The binder covers a mostly helical surface of a hemerythrin-like domain-containing protein from Bacillota, where a patch of hydrophobic side chains lies among histidines and charged residues. All structures and binding effects described here are computed, and experiments would be needed to confirm them.

The target sequence is: MYCYTHVNQFTCVFNELQLWTHISEDHPNFFKRVAKLSGINLPKPVIDNLTNIHMMFSKLHNDVMYLKRIVNSNPALYARNIANVRRLIDEFILHDKHALSFYPQLLRYGRGNAAWQELVKHIIDEQNFMLELFTNLRQQIR

The starting design, a minibinder of 73 residues, is: QFEELLEKLFAKYGKRMGPSAKISFKVLDQLIKDGKTKEELIEFLEWLIAISDDYDPEVKEVAEEFVELLENQ

Structure prediction before any mutation:
């Protein structure tokens, strides 16, 4: 259940951005660790793109935390920062679409490893949930 | 040996864990079947604990218990 469809509170948007950027930055490292432990040989270009996705979400997570601290310390800055909040959501959606365009390629590896296949599919499903979540939040924020 | 420990933990906690935690334990089950050493399993579990910190405290708790059981082997 998506409990935020009725709330346009600034605090709720930052909590979602903080949570989901953190989860999303960890997904590429989850893939790399499981592949290594499972003997699944990911080619260097695949590893490099996983690292790039990690860095994109990690940078976004830091940007979210920085803006959250500024607004929390001085709530009068909220109206002045709504455009920055919109930009952070737009960046999340962009990075999420990039990840979703790439992650299905991971299914080409580890074809005999059911746990790997299920892990990749689960993470894709989770990123799809996030895409819908932030698309809805973006529409709610003018 | 490790498979039995994991099954006991899954029976104890599995119904209370969400889909992300369940897939993590499915990965662990496969690693055990693949013959990974205690040290390799603990390394993965320690990482799982670190990323589950504030976001999935039940996964953190179960993973910590599994590390303790493995260290007592």
């Amino acid at each position: 259940m998506y409990c935020y469809t009725h709330v346009n509170q600034f605090t709720c948007v930052f909590n979602e951005l903080q949570l989901w950027t953190h989860i999303s930055e960890d997904h590429p490292n989850f893939f790399k660790r499981v592949a290594k432990l499972s003997g699944i040989n990911l080619p260097k270009p695949v590893i490099d793109n996983l690292t790039n996705i990690h860095m994109m979400f990690s940078k976004l997570h830091n940007d979210v935390m920085y803006l959250k601290r500024i607004v929390n310390s001085n709530p009068a800055l909220y109206a002045r920062n709504i455009a920055n909040v919109r930009r952070l959501i737009d960046e999340f959606i962009l990075h999420d679409k990039h990840a979703l365009s790439f992650y299905p390629q991971l299914l080409r590896y580890g074809r005999g490893n059911a746990a790997w296949q299920e892990l990749v599919k689960h993470i894709i499903d989770e990123q799809n949930f996030m895409l819908e979540l932030f698309t809805n939040l973006r529409q709610q924020i003018r | 040996q490790f498979e039995e420990l994991l099954e006991k933990l899954f029976a104890k906690y599995g119904k209370r864990m969400g889909p992300s935690a369940k897939i993590s334990f499915k990965v662990l089950d496969q690693l055990i079947k693949d013959g990974k050493t205690k040290e390799e399993l603990i390394e993965f579990l320690e990482w799982l604990i670190a990323i589950s910190d504030d976001y999935d405290p039940e996964v953190k708790e179960v993973a910590e218990e599994f590390v303790e059981l493995l260290e007592n082997q």

From the binder's second helix, S20, I23, K26 and Q30 meet the target between A115 and H122, while V27 and L31 rest on target V34 and L37. In the following loop, binder K36 hydrogen-bonds to the backbone of target L37. The third helix lays F44, W47 and I51 along the target from L37 to D26, and Y55, in the next loop, reaches target L19 and H22. Each round makes one or more swaps in the incumbent, the best binder so far.

Under L31Y, the first swap, the interface is predicted to become far weaker. The leucine in the second helix sits against target L37, whereas the tyrosine variant cannot be placed reliably on the target. A larger ring with a polar tip may fit this site poorly.

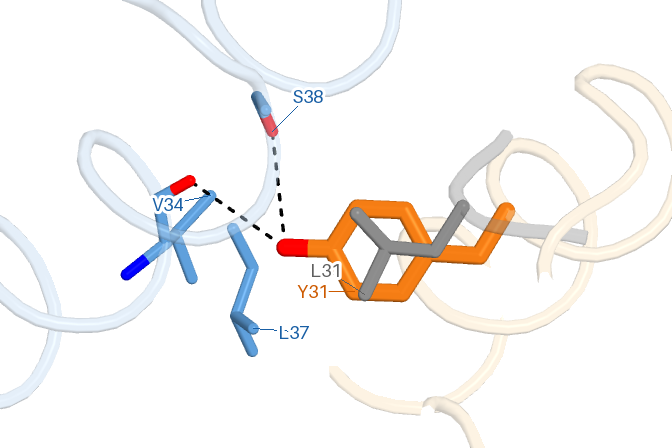
Binder L31Y, with the old side chain in gray, the new one in orange, and target V34, L37 and S38 in blue. Only one of the repeated predictions is pictured each time, with dashes for its possible hydrogen bonds; some don't hold up in repeat predictions, and the text doesn't count them.

Round two pairs V27I with W47H, and the modelled binding is looser than the incumbent's. Isoleucine extends the valine's contact with target V34 to F30 and L119. Histidine keeps the tryptophan's contacts with target F30 and R33 and hydrogen-bonds to D26 and R33, but leaves N29. The new bonds may not repay the loss of the broad indole ring, although either swap could be responsible.

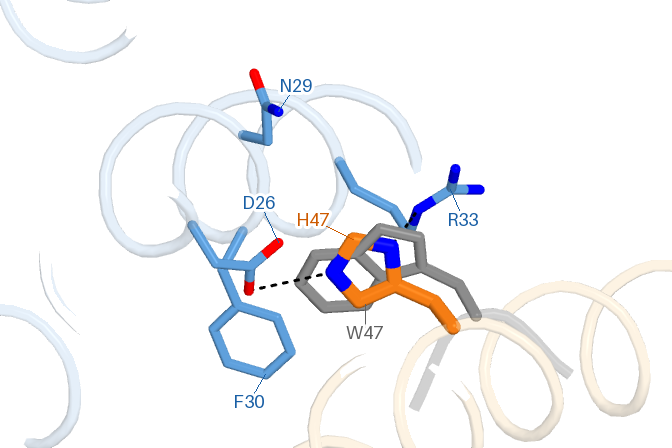
Binder W47H beside target D26, N29, F30 and R33.

The predicted effect of Q30S, L31M and F44P on binding is strongly negative. The original residues touch target A115, L37 and the F30, V34 and L37 cluster, respectively, and no dependable complex emerges once they are replaced. Proline is the natural suspect, since it removes an aromatic ring and tends to break helices, but it is not tested alone.

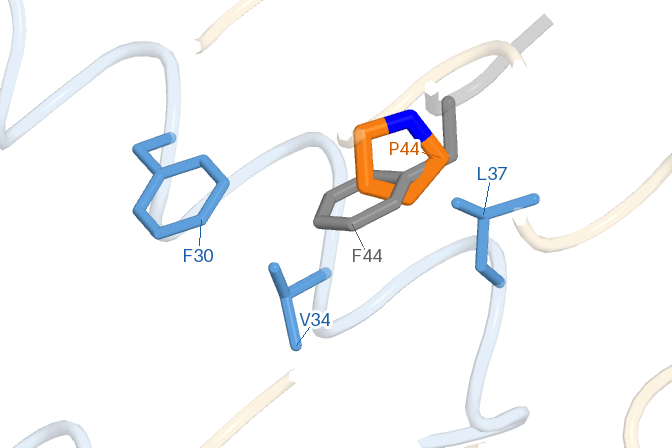
Binder F44P with target F30, V34 and L37.

Consider E40R, which is expected to worsen binding. Both side chains only graze target L37 from the third helix. Farther along, binder F44 loses target V34 and binder I51 loses target D26, so the charge reversal may act indirectly. The local contacts offer no explanation.

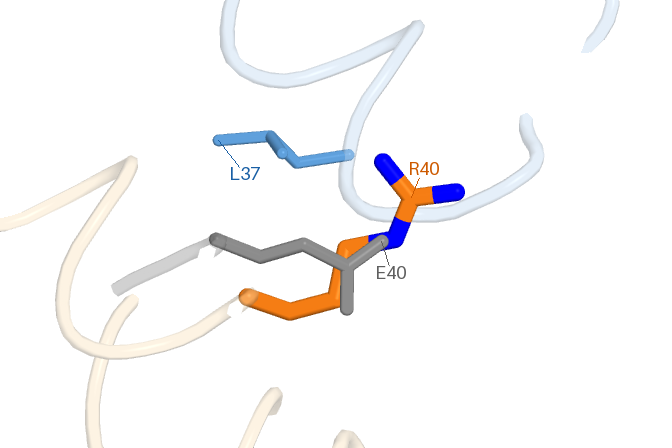
Binder E40R near target L37.

With P19Y, F44I and Y55H on the binder, computed affinity falls. The new tyrosine gains target E126, but isoleucine retains only F30 of the phenylalanine's target partners, and histidine keeps target H22 while losing L19. Binder S20 also loses its hydrogen bond to target H122. Thinner hydrophobic coverage is a plausible cause, though it cannot be assigned to one swap.

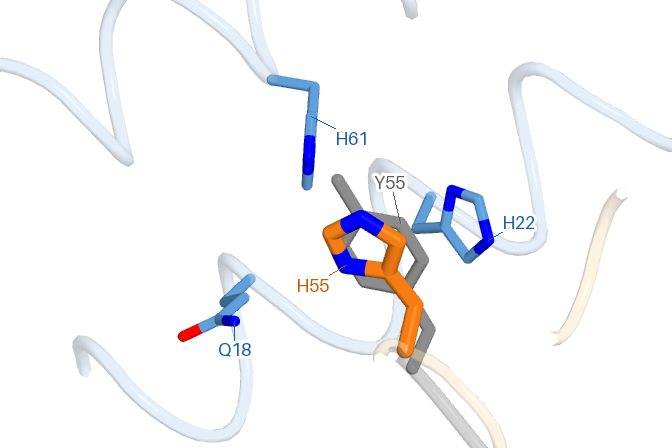
Binder Y55H with target Q18, H22 and H61, the old binder superimposed on the new pose.

Under I23Y and K26W, the interface is expected to weaken greatly. Binder I23 nestles against target E118, L119 and H122, and binder K26 forms a salt bridge with E118. The variant has no trustworthy bound arrangement, perhaps because two bulky rings crowd this face of the second helix while the charge pairing disappears.

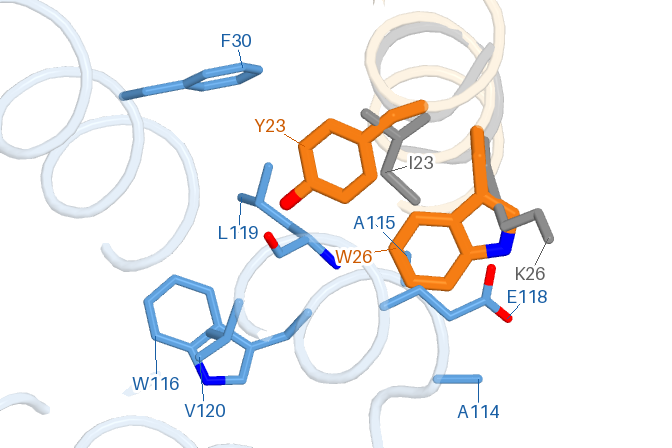
Binder I23Y and K26W overlaid on the earlier pose, near target residues including A115, E118 and L119.

Round seven combines Q30M, E43D and Y55F, and predicted binding is about level with the incumbent's. Methionine adds target L119 to the existing A115 contact, and aspartate forms a salt bridge with target R33, which glutamate hardly reached. Phenylalanine stays on target H22 but exchanges L19 for Q18 and M65, while binder S20 loses its bond to target H122. Gains and losses may cancel, and the starting design remains the incumbent.

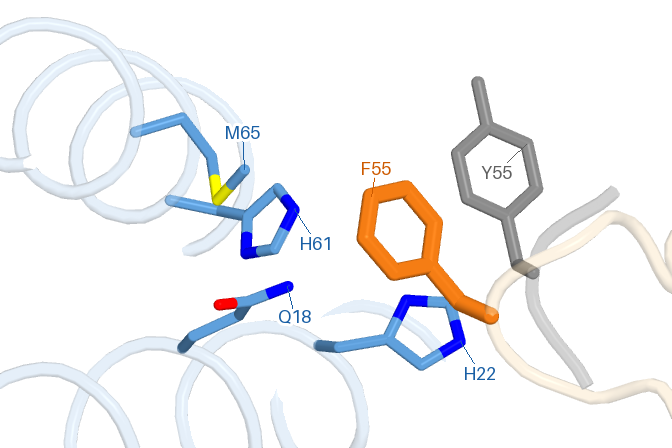
Binder Y55F with target Q18, H22, H61 and M65, the old binder superimposed on the new pose.

The computed effect of E3Q and I23V on binding is positive. Position 3, in the first helix, has no lasting contact with the target in either form. Valine gives up target E118 but keeps L119 and H122, and binder S20 gains a hydrogen bond to target E126. The smaller side chain may let the second helix settle more favorably, although a contribution from E3Q cannot be excluded. Both swaps are carried forward.

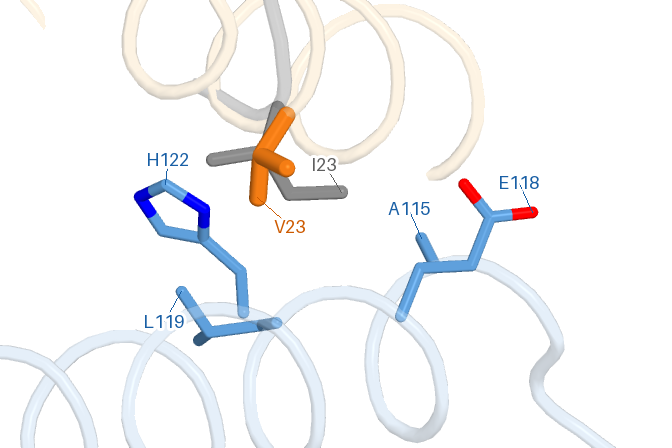
Binder I23V among target A115, E118, L119 and H122.

Consider S20L with F44Y, a pair predicted to worsen binding. Leucine still touches target H122 but cannot make the serine's hydrogen bonds to H122 and E126. The incumbent's F44 contacts target F30, R33, V34 and L37, whereas tyrosine holds only L37. Removing a hydroxyl from a polar site and adding one to a hydrophobic site could each be costly.

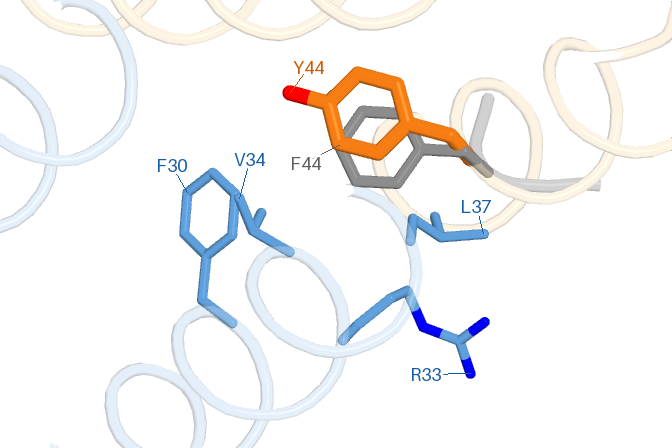
Binder F44Y beside target F30, R33, V34 and L37.

With S24L and L31K, modelled affinity drops far below the incumbent's. Binder S24 only brushes target F30, and binder L31 lies on target L37. The variant yields no reliable pose, so any explanation is tentative: leucine may need more room than serine leaves, and lysine brings a charge to a hydrophobic contact.

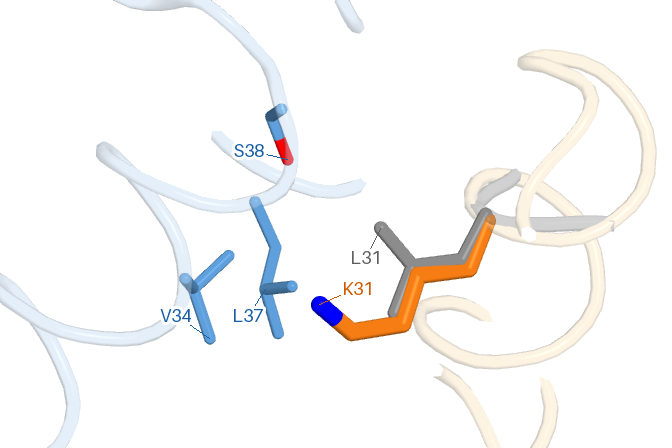
Binder L31K overlaid on the earlier pose, with target V34, L37 and S38.

Under Y55P alone, the predicted interface becomes weaker. Tyrosine lies against target L19 and H22, while proline keeps L19 and trades H22 for target I23. This suggests that the loop benefits from an aromatic ring against the histidine, though proline's restricted backbone may also matter.

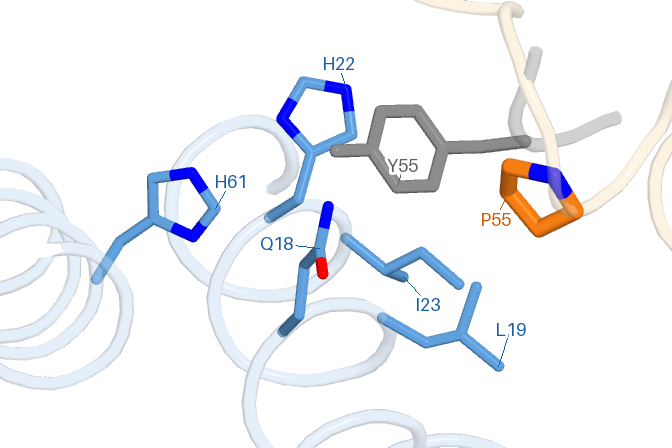
Binder Y55P with target Q18, L19, H22, I23 and H61.

Round twelve introduces K36P and E43I, and computed binding is far looser than the incumbent's. Proline loses both the lysine's packing against target L37 and its hydrogen bond to that residue's backbone. Position 43 remains at the fringe of target R33, now without a complementary charge. New contacts, including a hydrogen bond from binder D34 to target S38, apparently fail to compensate.

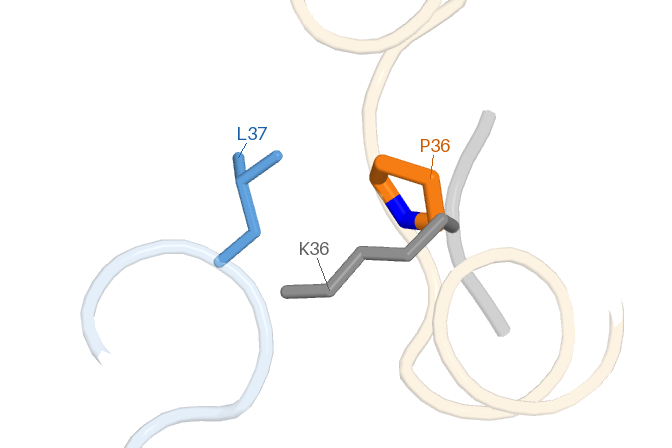
Binder K36P near target L37.

The effect of K36I on binding is predicted to be positive. Isoleucine forfeits the backbone hydrogen bond but still leans on target L37, and binder V27, L31 and E40 gain contacts with target L119, S38 and L37, respectively. Hydrophobic packing with small adjustments nearby seems able to replace that bond. K36I joins the incumbent.

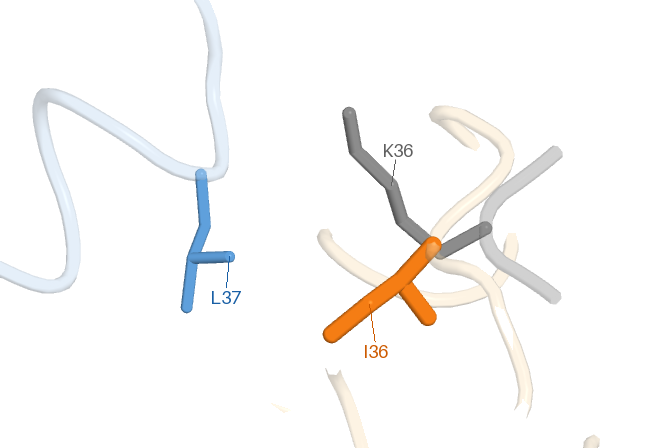
Binder K36I near target L37.

Consider I36L with L48F, which together are expected to worsen binding. Position 36 touches target L37 before and after, and position 48, in the third helix, likewise stays on target F30. These unchanged partners do not explain the decline, though altered branching or added bulk might impair the fit.

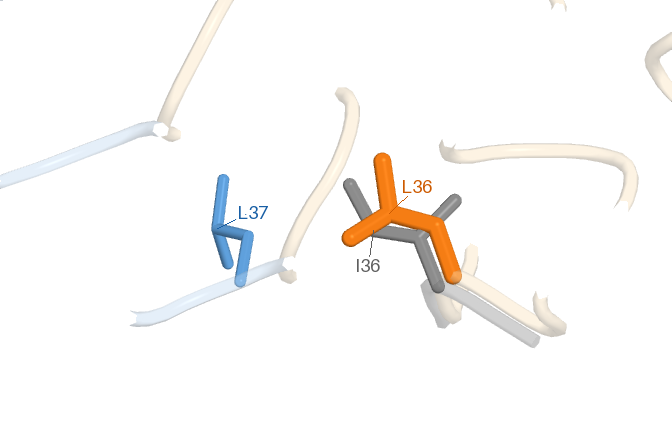
Binder I36L near target L37.

With I36K, E43D and S52V, computed affinity rises above the incumbent's. Lysine restores the bond to the backbone of target L37, while the contacts gained with isoleucine disappear. Positions 43 and 52 had no persistent contact; now aspartate forms a salt bridge with target R33 and valine just reaches target F30. Binder I51 also gains F30, and binder Y55 hydrogen-bonds to target D26. The salt bridge may help, but it also appeared in round seven without a net gain. All three swaps are kept.

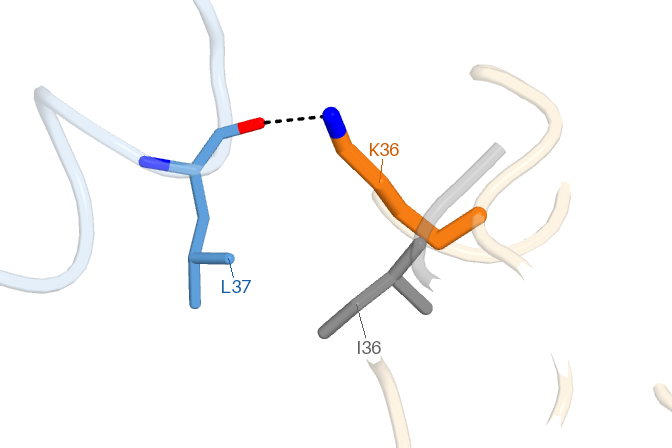
Binder I36K near target L37.

Under V23A and D54G, the modelled interface becomes much weaker. Alanine keeps target H122 but loses L119, and glycine removes the aspartate's hydrogen bond to target H22. Binder S20 and I51 also lose target E126 and F30, respectively. Alanine may be too small for its site, and glycine may loosen the loop.

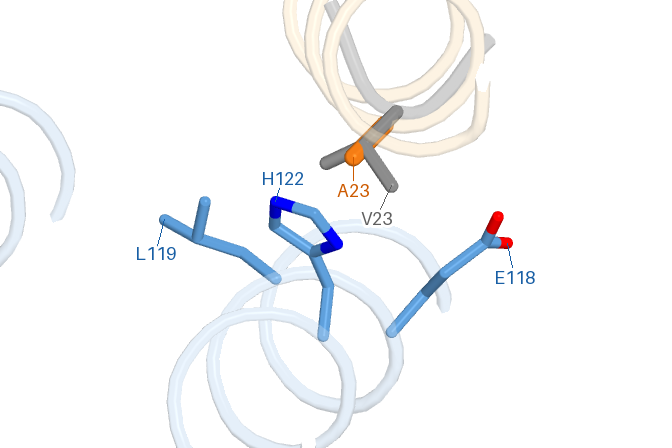
Binder V23A with target E118, L119 and H122.

Round seventeen brings W47Y, Y55P and E64R, and predicted binding is far looser than the incumbent's. Tyrosine 47 keeps target F30 and R33 and bonds to the F30 backbone, but loses N29. Proline 55 touches target W20 and I23, abandoning H22 and D26, and binder D54 ends up near the like-charged target E126. Position 64, in the fourth helix, makes no stable contact either way. Lost aromatic surface and charge repulsion may both contribute.

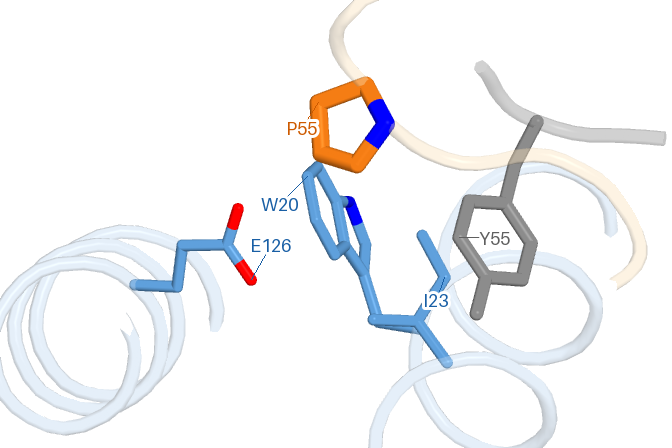
Binder Y55P with target W20, I23 and E126, the old binder superimposed on the new pose.

The computed effect of D54E on binding is roughly neutral, and the incumbent stays. The longer glutamate only skims target H22, to which aspartate was hydrogen-bonded. That bond therefore seems dispensable, which points to V23A or to glycine's flexibility as the likelier trouble in round sixteen.

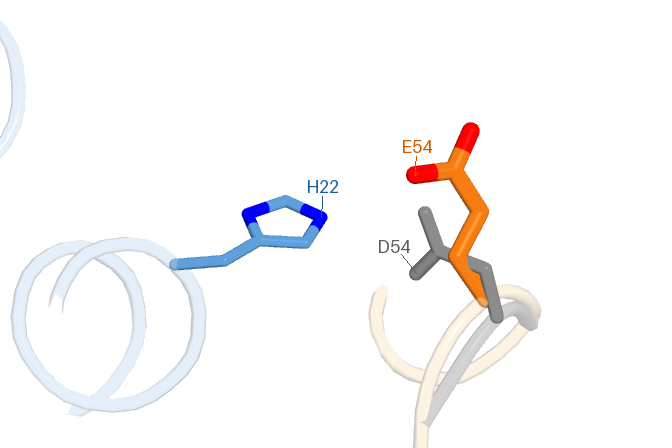
Binder D54E near target H22.

The best design overall comes from round fifteen. It carries E3Q, I23V, E43D and S52V, with position 36 returned to lysine. It is predicted to bind far better than the starting design, and its interface is modelled with confidence.

Its sequence is: QFQELLEKLFAKYGKRMGPSAKVSFKVLDQLIKDGKTKEELIDFLEWLIAIVDDYDPEVKEVAEEFVELLENQ

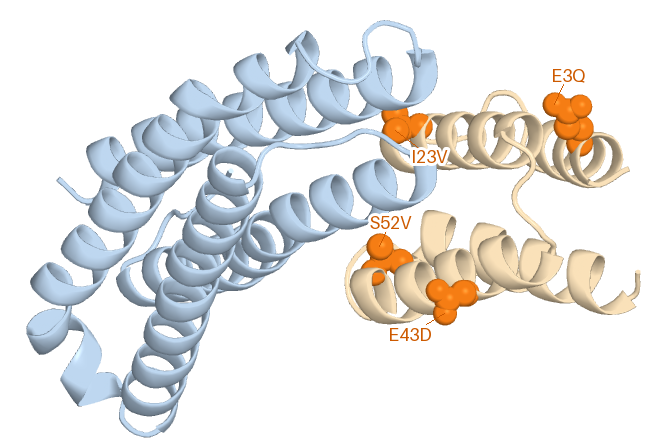
The whole final complex, with the target in pale blue, the binder in pale orange, and side chains that differ from the start as orange spheres.

The predictions favor a binder that covers target F30, V34 and L37 with hydrophobic side chains: aliphatic ones at binder positions 27, 31, 48 and 51, phenylalanine at 44 and tryptophan at 47. Against target L119 and H122, they favor a modest branched residue, valine, at binder position 23. An aromatic residue at position 55 suits target H22, and tyrosine can also bond to target D26. Position 36 should stay in touch with target L37, through either lysine or isoleucine. Around this core, the favored design pairs binder S20 with target H122 and E126, binder K26 with target E118, and binder D43 with target R33.

The predictions disfavor proline at binder positions 36, 44 and 55, tyrosine or lysine at 31, arginine at 40, bulky rings at 23 and 26, alanine at 23, and smaller rings at 47. Among these, only L31Y, E40R and Y55P are tested alone, so the other warnings rest on combined swaps and are less certain.